Side-chain changes in a minibinder against Regulator of G-protein signaling 3

The starting design, a 91-residue minibinder, paired its first strand with a strand near the N-terminus of the target, Regulator of G-protein signaling 3. Its sheet and second helix lay against the target's helices and loops.

Target: MLRGMYLTRNGNLQRRHTMKEAKDMKNKLGIFRRRNESPGAQPAGKADKVMKSFKPTSEEALKWGESLEKLLLHKYGLAVFQAFLRTEFSEENLEFWLACEDFKKVKSQSKMAAKAKKIFAEYIAIQACKEVNLDSYTREHTKDNLQSVTRGCFDLAQKRIFGLMEKDSYPRFLRSDLYLDLINQKKMSPPL

Starting binder: MLSLEELFDLAQELAKNYDKVDLEDGNLEVEIRREDGLAYYKISKTTKSGKVVAYYIWVNIDSNSKDGIDERQLRWIRKKMEKIIEALEKV

Backbone model:
Amino acid sequence: MLRGMYLTRNGNLQRRHTMKEAKDMKNKLGIFRRRNESPGAQPAGKADKVMKSFKPTSEEALKWGESLEKLLLHKYGLAVFQAFLRTEFSEENLEFWLACEDFKKVKSQSKMAAKAKKIFAEYIAIQACKEVNLDSYTREHTKDNLQSVTRGCFDLAQKRIFGLMEKDSYPRFLRSDLYLDLINQKKMSPPL
Amino acid sequence: MLSLEELFDLAQELAKNYDKVDLEDGNLEVEIRREDGLAYYKISKTTKSGKVVAYYIWVNIDSNSKDGIDERQLRWIRKKMEKIIEALEKV
């Protein structure tokens, strides 16, 4: 049976016919709000592609919980987070962020201009194959920056995408089996 | 009973006028929320064993758009939804 609850953009609860439905669904939602949700099926094999020689200690992995920045600075953490994002179909966010980091390391102005056009075409242009979700202001701002490429031309877009990951994927990663297994391995026996 | 695509489309239509949308049909749920300059979509299925399998989409709200997202963002969301629906059908 179809059931729904909705709230107006101004916060008003709508529909007198749905007041009983809204109460019924609100009770159900309240019970369900924080219960036992998991991401989609986890492809354990993706984590296995990370080189075992780089596996962190539990103490190193715990530090990733302090900020997304600390997670992305660690080679193993980055690889595990990328694997996590693939299970949620959002890996383009991290790929874009990394492309922007690599872009900022380019020293030649001609190579910088060429790389900026490539990043824009791959991640921001209409129907880009790895398009990230940006608001229209950020898209136009970034497009305008390409007329005179500087090291900072993707900074706003990169900040927006980092913010999405920080609000969305990162908290869920910290609750995932991928991360919890790493921080709970402090007494794990060697694989023998 | 509605398919997950039909349930999503109904929820998306409601989200044009509501900041919170929760729709349920059988073991399928769609949740849409707007908060703090972001919007998110939660799509979930409850398995026969009672386990909830969920996927999430978060987007930046477009302050220049009447509905809070523009047509490019909506198309991006629908493409992402196609992958999610395919994955949930296997659960």

Binder W58 rested against target K167 and D168, binder Q73 and W76 met the target loop around N133, and binder Y55, K80, K83, I84 and A87 gathered around target F89. All structures and effects on binding were computed, not measured, and may be mistaken. Changed positions always refer to the binder.

Design 1. Changing K to R at position 20 and N to V at position 64 decreased predicted affinity. K20 had paired with and leaned on target L7, whereas R20 kept only a backbone pairing, with target T8. V64 lost a marginal contact with target S136 and Y137. Either loss could have mattered, and the start remained the incumbent.

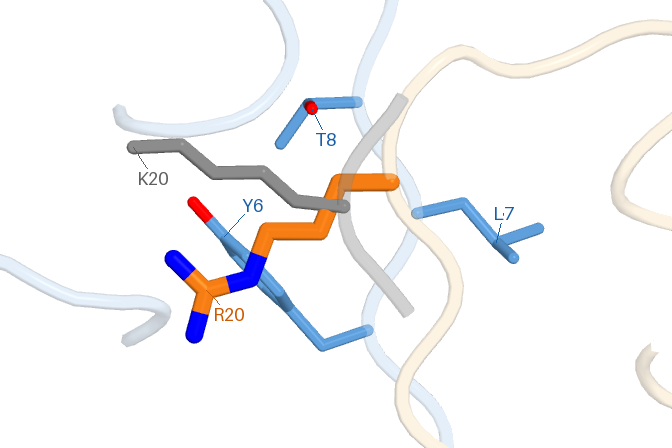
K to R at position 20, with the old side chain gray, the new one orange and target Y6, L7 and T8 blue. Each close-up shows one of several predicted models, with close polar atoms joined by dashes; the text goes by what most predictions agree on, which may be fewer bonds.

Design 2. With D to I at position 22 and V to T at position 52, predicted affinity increased. D22 had offered only backbone bonding to target M5; I22 paired with target Y6 and also packed against it. Isoleucine suits both a strand and an aromatic neighbor, making it the likelier contributor, since position 52 made no lasting contact. Both changes were carried forward.

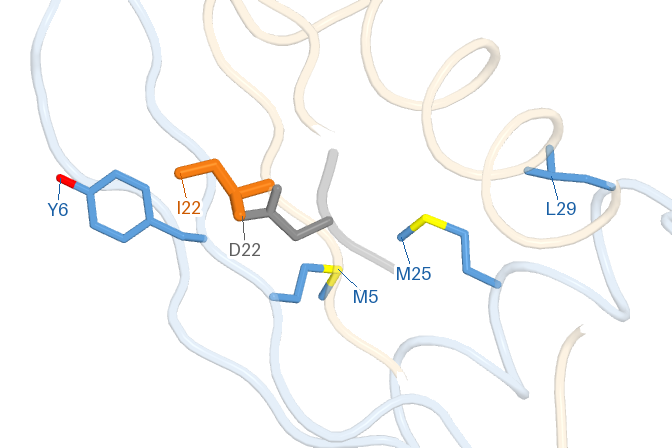
D to I at position 22, with target M5, Y6, M25 and L29.

Design 3. Changing L to I at position 38 and T back to V at position 52 was expected to reduce affinity sharply. I38 touched target K167 as leucine had, and position 52 stayed off the interface, so the contacts did not explain the drop.

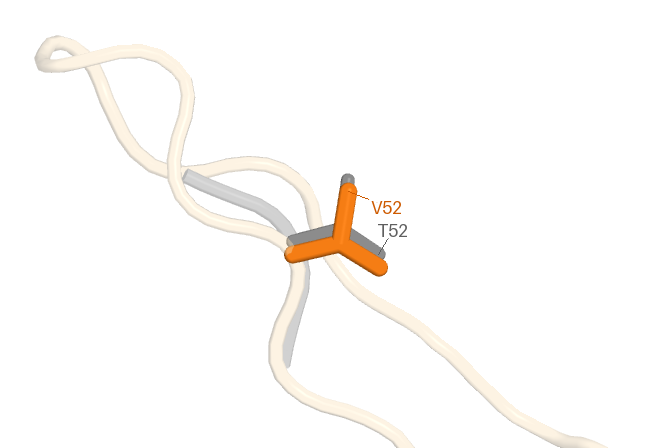
T to V at position 52, with no target residue near enough to show.

Design 4. Y to F at position 55 with Y to T at position 56 caused a large decrease in predicted affinity. F55 still met target F89 and added E88, while T56 hydrogen-bonded to target R172 where the tyrosine had packed. The binder shifted, and its N60 left target R160. Losing either the hydroxyl at 55 or the ring at 56 may have contributed.

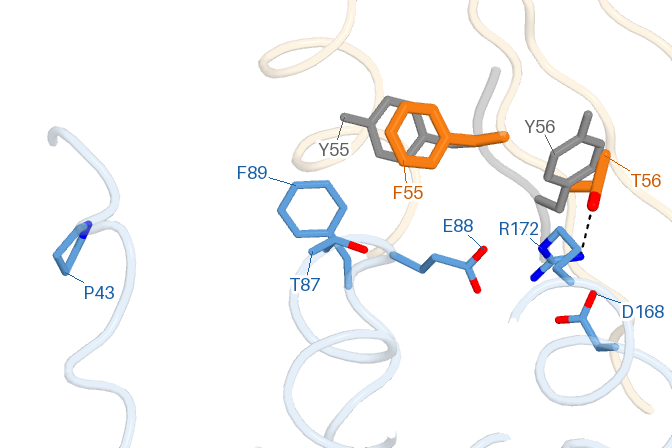
Y to F at position 55 and Y to T at position 56, with target E88, F89, D168 and R172.

Design 5. This design combined I to Q at position 77, K to Y at position 79 and E to F at position 89, and predicted affinity fell steeply. Of the original residues, only I77 had even grazed the target, at N133. The variant could not be placed reliably, leaving no new contacts to explain the result.

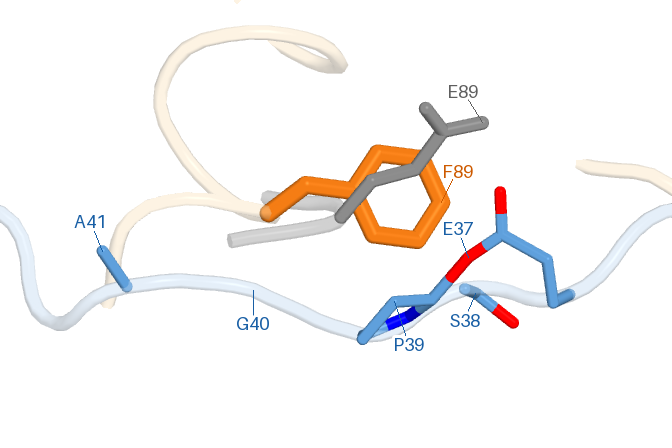
E to F at position 89, overlaid on the incumbent's pose beside target E37 through A41.

Design 6. Changing D to N at position 19 and I to N at position 84 lowered predicted affinity. N19 kept its backbone pairing with target T8 but lost contacts along R9 to G11. As the binder shifted, both its N84 and Y55 lost touch with target F89, suggesting that a short polar side chain covered that ring poorly.

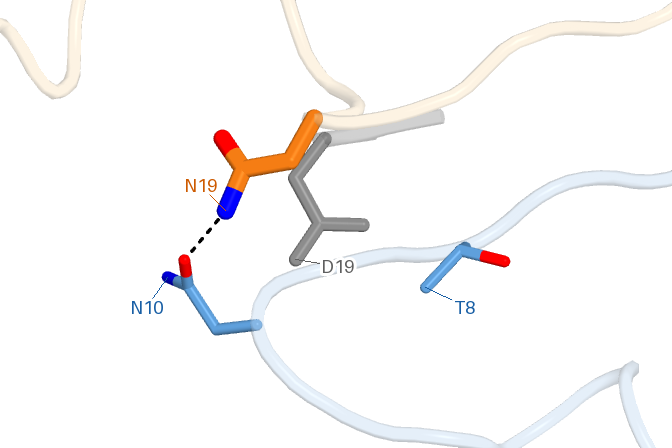
D to N at position 19 near target T8 and N10, with the old binder overlaid on the new pose.

Design 7. Together, M to P at position 1, W to A at position 58 and E to D at position 89 were expected to enhance affinity greatly. A58 kept contact with target D168 but gave up K167, and the binder resettled with its Y40 against both. Removing the bulky indole plausibly let the sheet seat better, though that change was not tested alone; positions 1 and 89 made little or no contact. This became the incumbent.

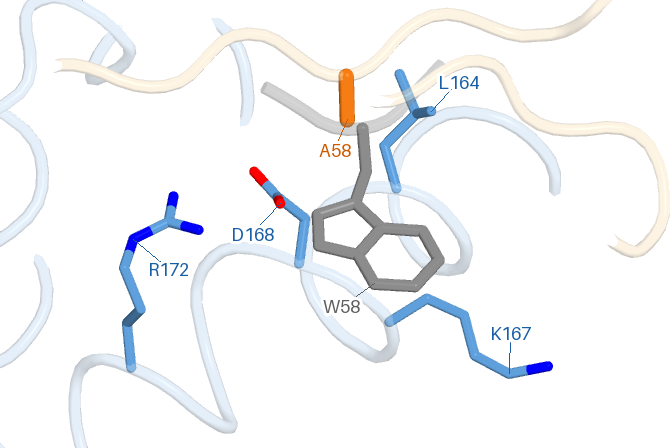
W to A at position 58, with target L164, K167, D168 and R172.

Design 8. L to I at position 10, D to S at position 19 and K to E at position 79 left predicted affinity about level, and the incumbent stayed. Positions 10 and 79 lost only glancing contacts. S19, like N19, retained just the backbone pairing with target T8, which pointed to position 84 as the likelier liability in design 6.

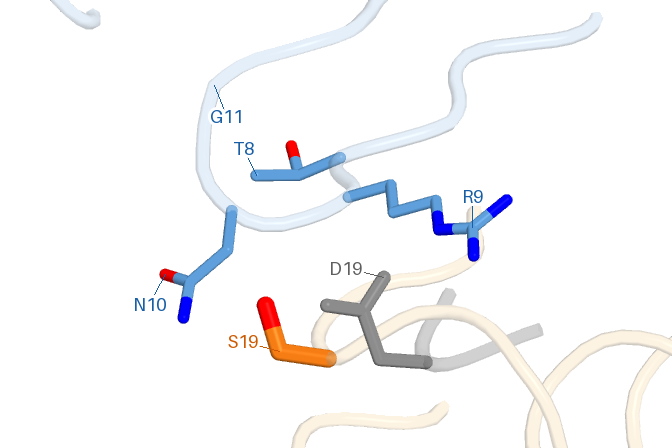
D to S at position 19, with target T8, R9, N10 and G11.

Design 9. Changing E to D at position 24 and I to Q at position 84 made little difference to predicted affinity. D24 kept its strand pairing and added a salt bridge to target R33, while some packing was lost elsewhere. Q84 still reached target F89, perhaps because glutamine is longer than asparagine.

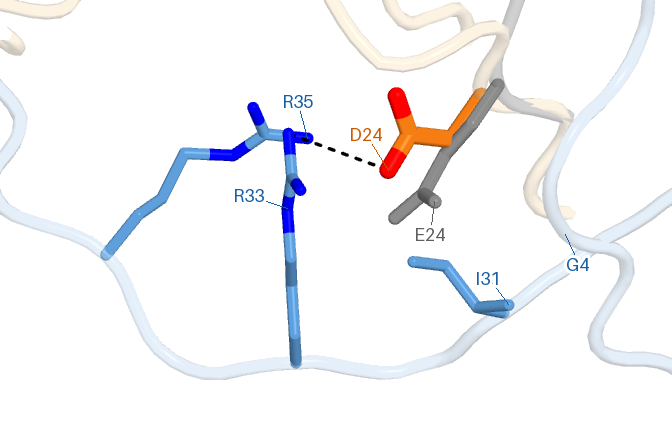
E to D at position 24 near target G4, I31, R33 and R35, with the old binder overlaid on the new pose.

Design 10. With Y to L at position 18 and E to Q at position 24, predicted affinity held steady. L18 only brushed target L7 and T8, where tyrosine had packed, and Q24 paired with target G4 but no longer R3. Neither original side chain seemed essential.

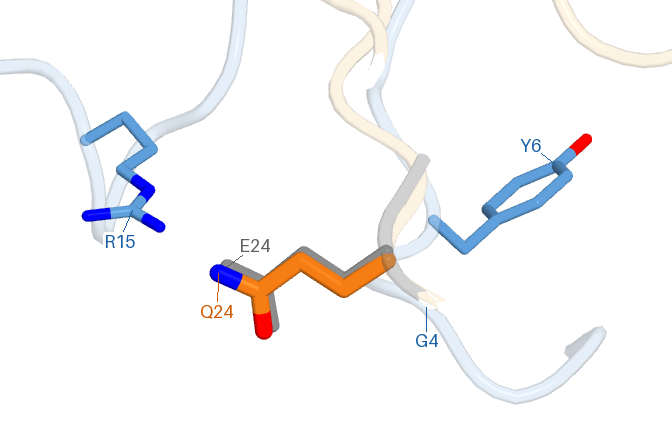
E to Q at position 24, with target G4, Y6 and R15.

Design 11. I to W at position 22 and Q to E at position 73 were expected to reduce affinity. W22 left target Y6 to pair with M5 and lean on L29. E73 lost glutamine's hydrogen bond to target N133 and most of its packing. Altered strand pairing or a new negative charge near target D135 could have been responsible.

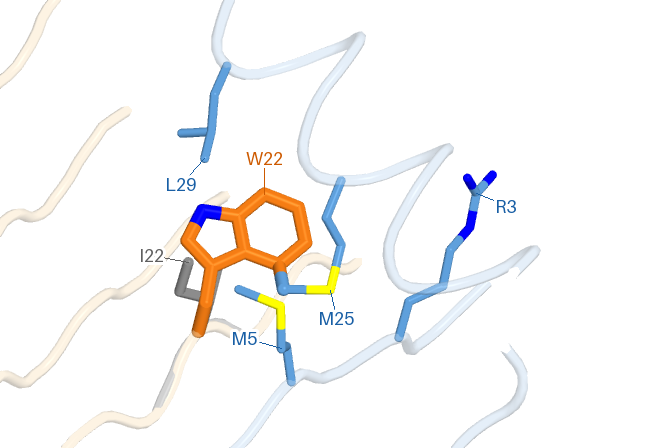
I to W at position 22 near target R3, M5, M25 and L29, with the old binder overlaid on the new pose.

Design 12. After Y to V at position 18, Y to D at position 56 and I to H at position 57, predicted affinity decreased. V18 preserved packing with target L7 and T8, D56 formed a salt bridge with target R172, and H57 gained hydrogen bonds to the backbone of target E88 and F89. Those gains were perhaps outweighed as binder Y40 left target K167 and binder N60 left target R160.

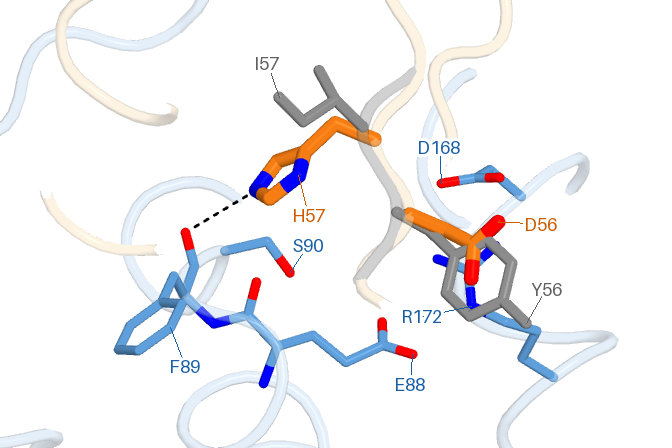
Y to D at position 56 and I to H at position 57 near target E88, F89 and R172, with the old binder overlaid on the new pose.

Design 13. Pairing Y to D at position 56 with W to L at position 76 left predicted affinity essentially unchanged. D56 again bridged to target R172, and its apparent tolerance here cast suspicion on the other changes in design 12. L76 lost the indole's hydrogen bond and its contact with target V132, but still covered target E131 and N133.

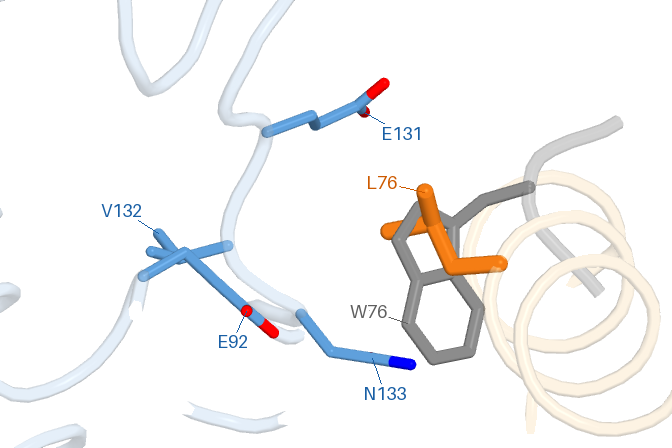
W to L at position 76, with target E92, E131, V132 and N133.

Design 14. E to V at position 31 and Y to R at position 40 had no clear effect on predicted affinity. Position 31 stayed away from the target. R40 replaced aromatic packing with a hydrogen bond to target K167's backbone and a salt bridge to D168, apparently an even trade.

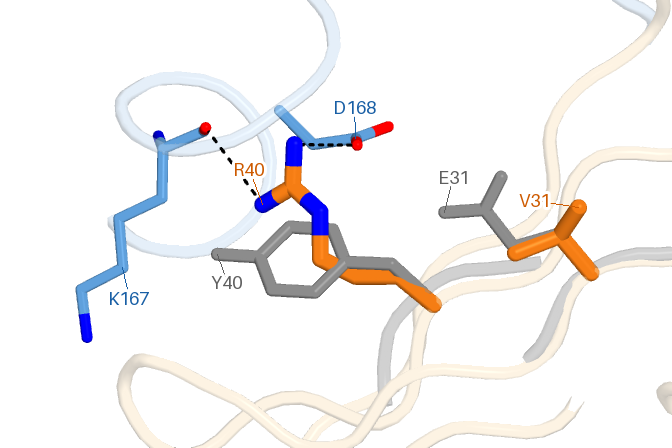
Y to R at position 40 and E to V at position 31, with target K167 and D168 and the old binder overlaid on the new pose.

Design 15. Changing L to I at position 14 and R to L at position 72 was expected to leave affinity similar. Position 14 remained peripheral. L72 lost arginine's hydrogen bonds and its salt bridge to target E131, but still lay against target I126 and R139. Relief of charge repulsion with R139 may have compensated.

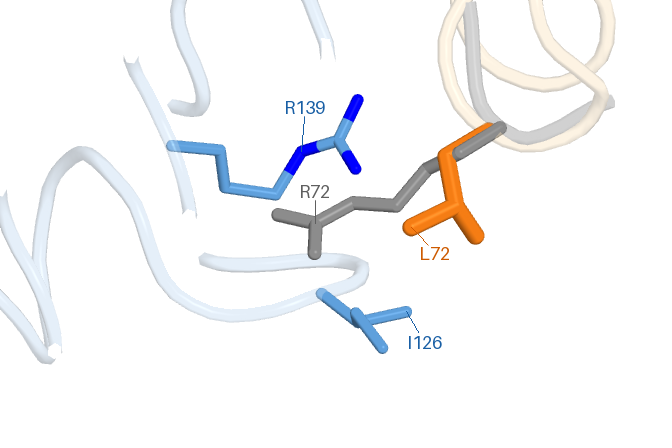
R to L at position 72 near target I126 and R139, with the old binder overlaid on the new pose.

Design 16. A to V at position 58 with R to L at position 72 scarcely moved predicted affinity. L72 behaved as before, while V58 touched target L164 as well as D168, and binder N60 lost L164. Position 58 seemed to have room for a small branched side chain.

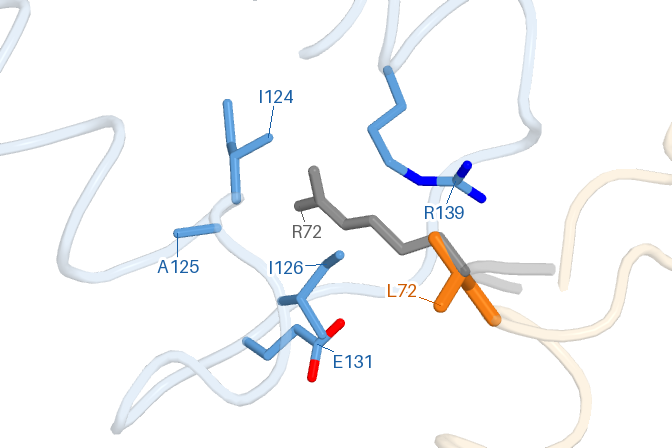
R to L at position 72, with target I124, A125, I126, E131 and R139.

Design 17. Combining L to Q at position 38, W to K at position 76 and K to Q at position 79 decreased predicted affinity. Q38 kept target L164 but lost K167, K76 retained only target E131, and Q79 lost a faint contact with target Q127. Thinner packing from polar side chains at 38 and 76 was a plausible cause.

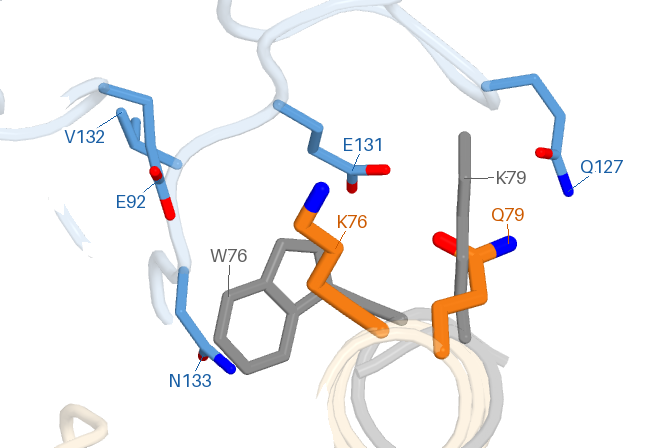
W to K at position 76 and K to Q at position 79, with target E92, Q127, E131, V132 and N133.

Design 7 was the best overall, with far higher predicted affinity than the start and a confidently modelled interface. It carried I22 and T52 from design 2, plus P1, A58 and D89.

Final binder: PLSLEELFDLAQELAKNYDKVILEDGNLEVEIRREDGLAYYKISKTTKSGKTVAYYIAVNIDSNSKDGIDERQLRWIRKKMEKIIEALDKV

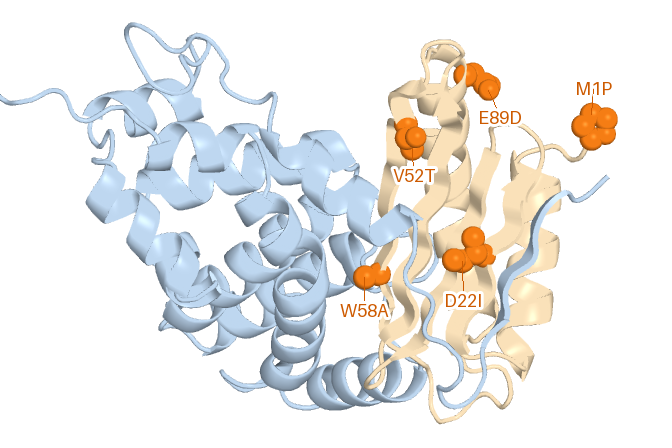
The final complex, with the target pale blue, the binder pale orange and side chains that differ from the start as orange spheres.

The predictions favor a binder whose residues 19 to 24 pair with the target's N-terminal strand, with isoleucine at 22 against target Y6. On the sheet, they favor alanine or valine at 58 facing target D168, and leucine at 38 beside target L164 and K167. They also favor enclosing target F89 with binder Y55 and a side chain at 84 long enough to reach it, and meeting target N133 with glutamine at 73 and tryptophan or leucine at 76.

Binder positions 18, 19, 24, 40 and 72 appear more forgiving, and extra salt bridges brought no predicted gain. The choices to avoid are tryptophan at 22 or 58, isoleucine at 38, F55 together with T56, the combination of Q77, Y79 and F89, and polar replacements that give up packing at 38, 73, 76 or 84. Because every design combined changes, these preferences for individual positions remain inferences.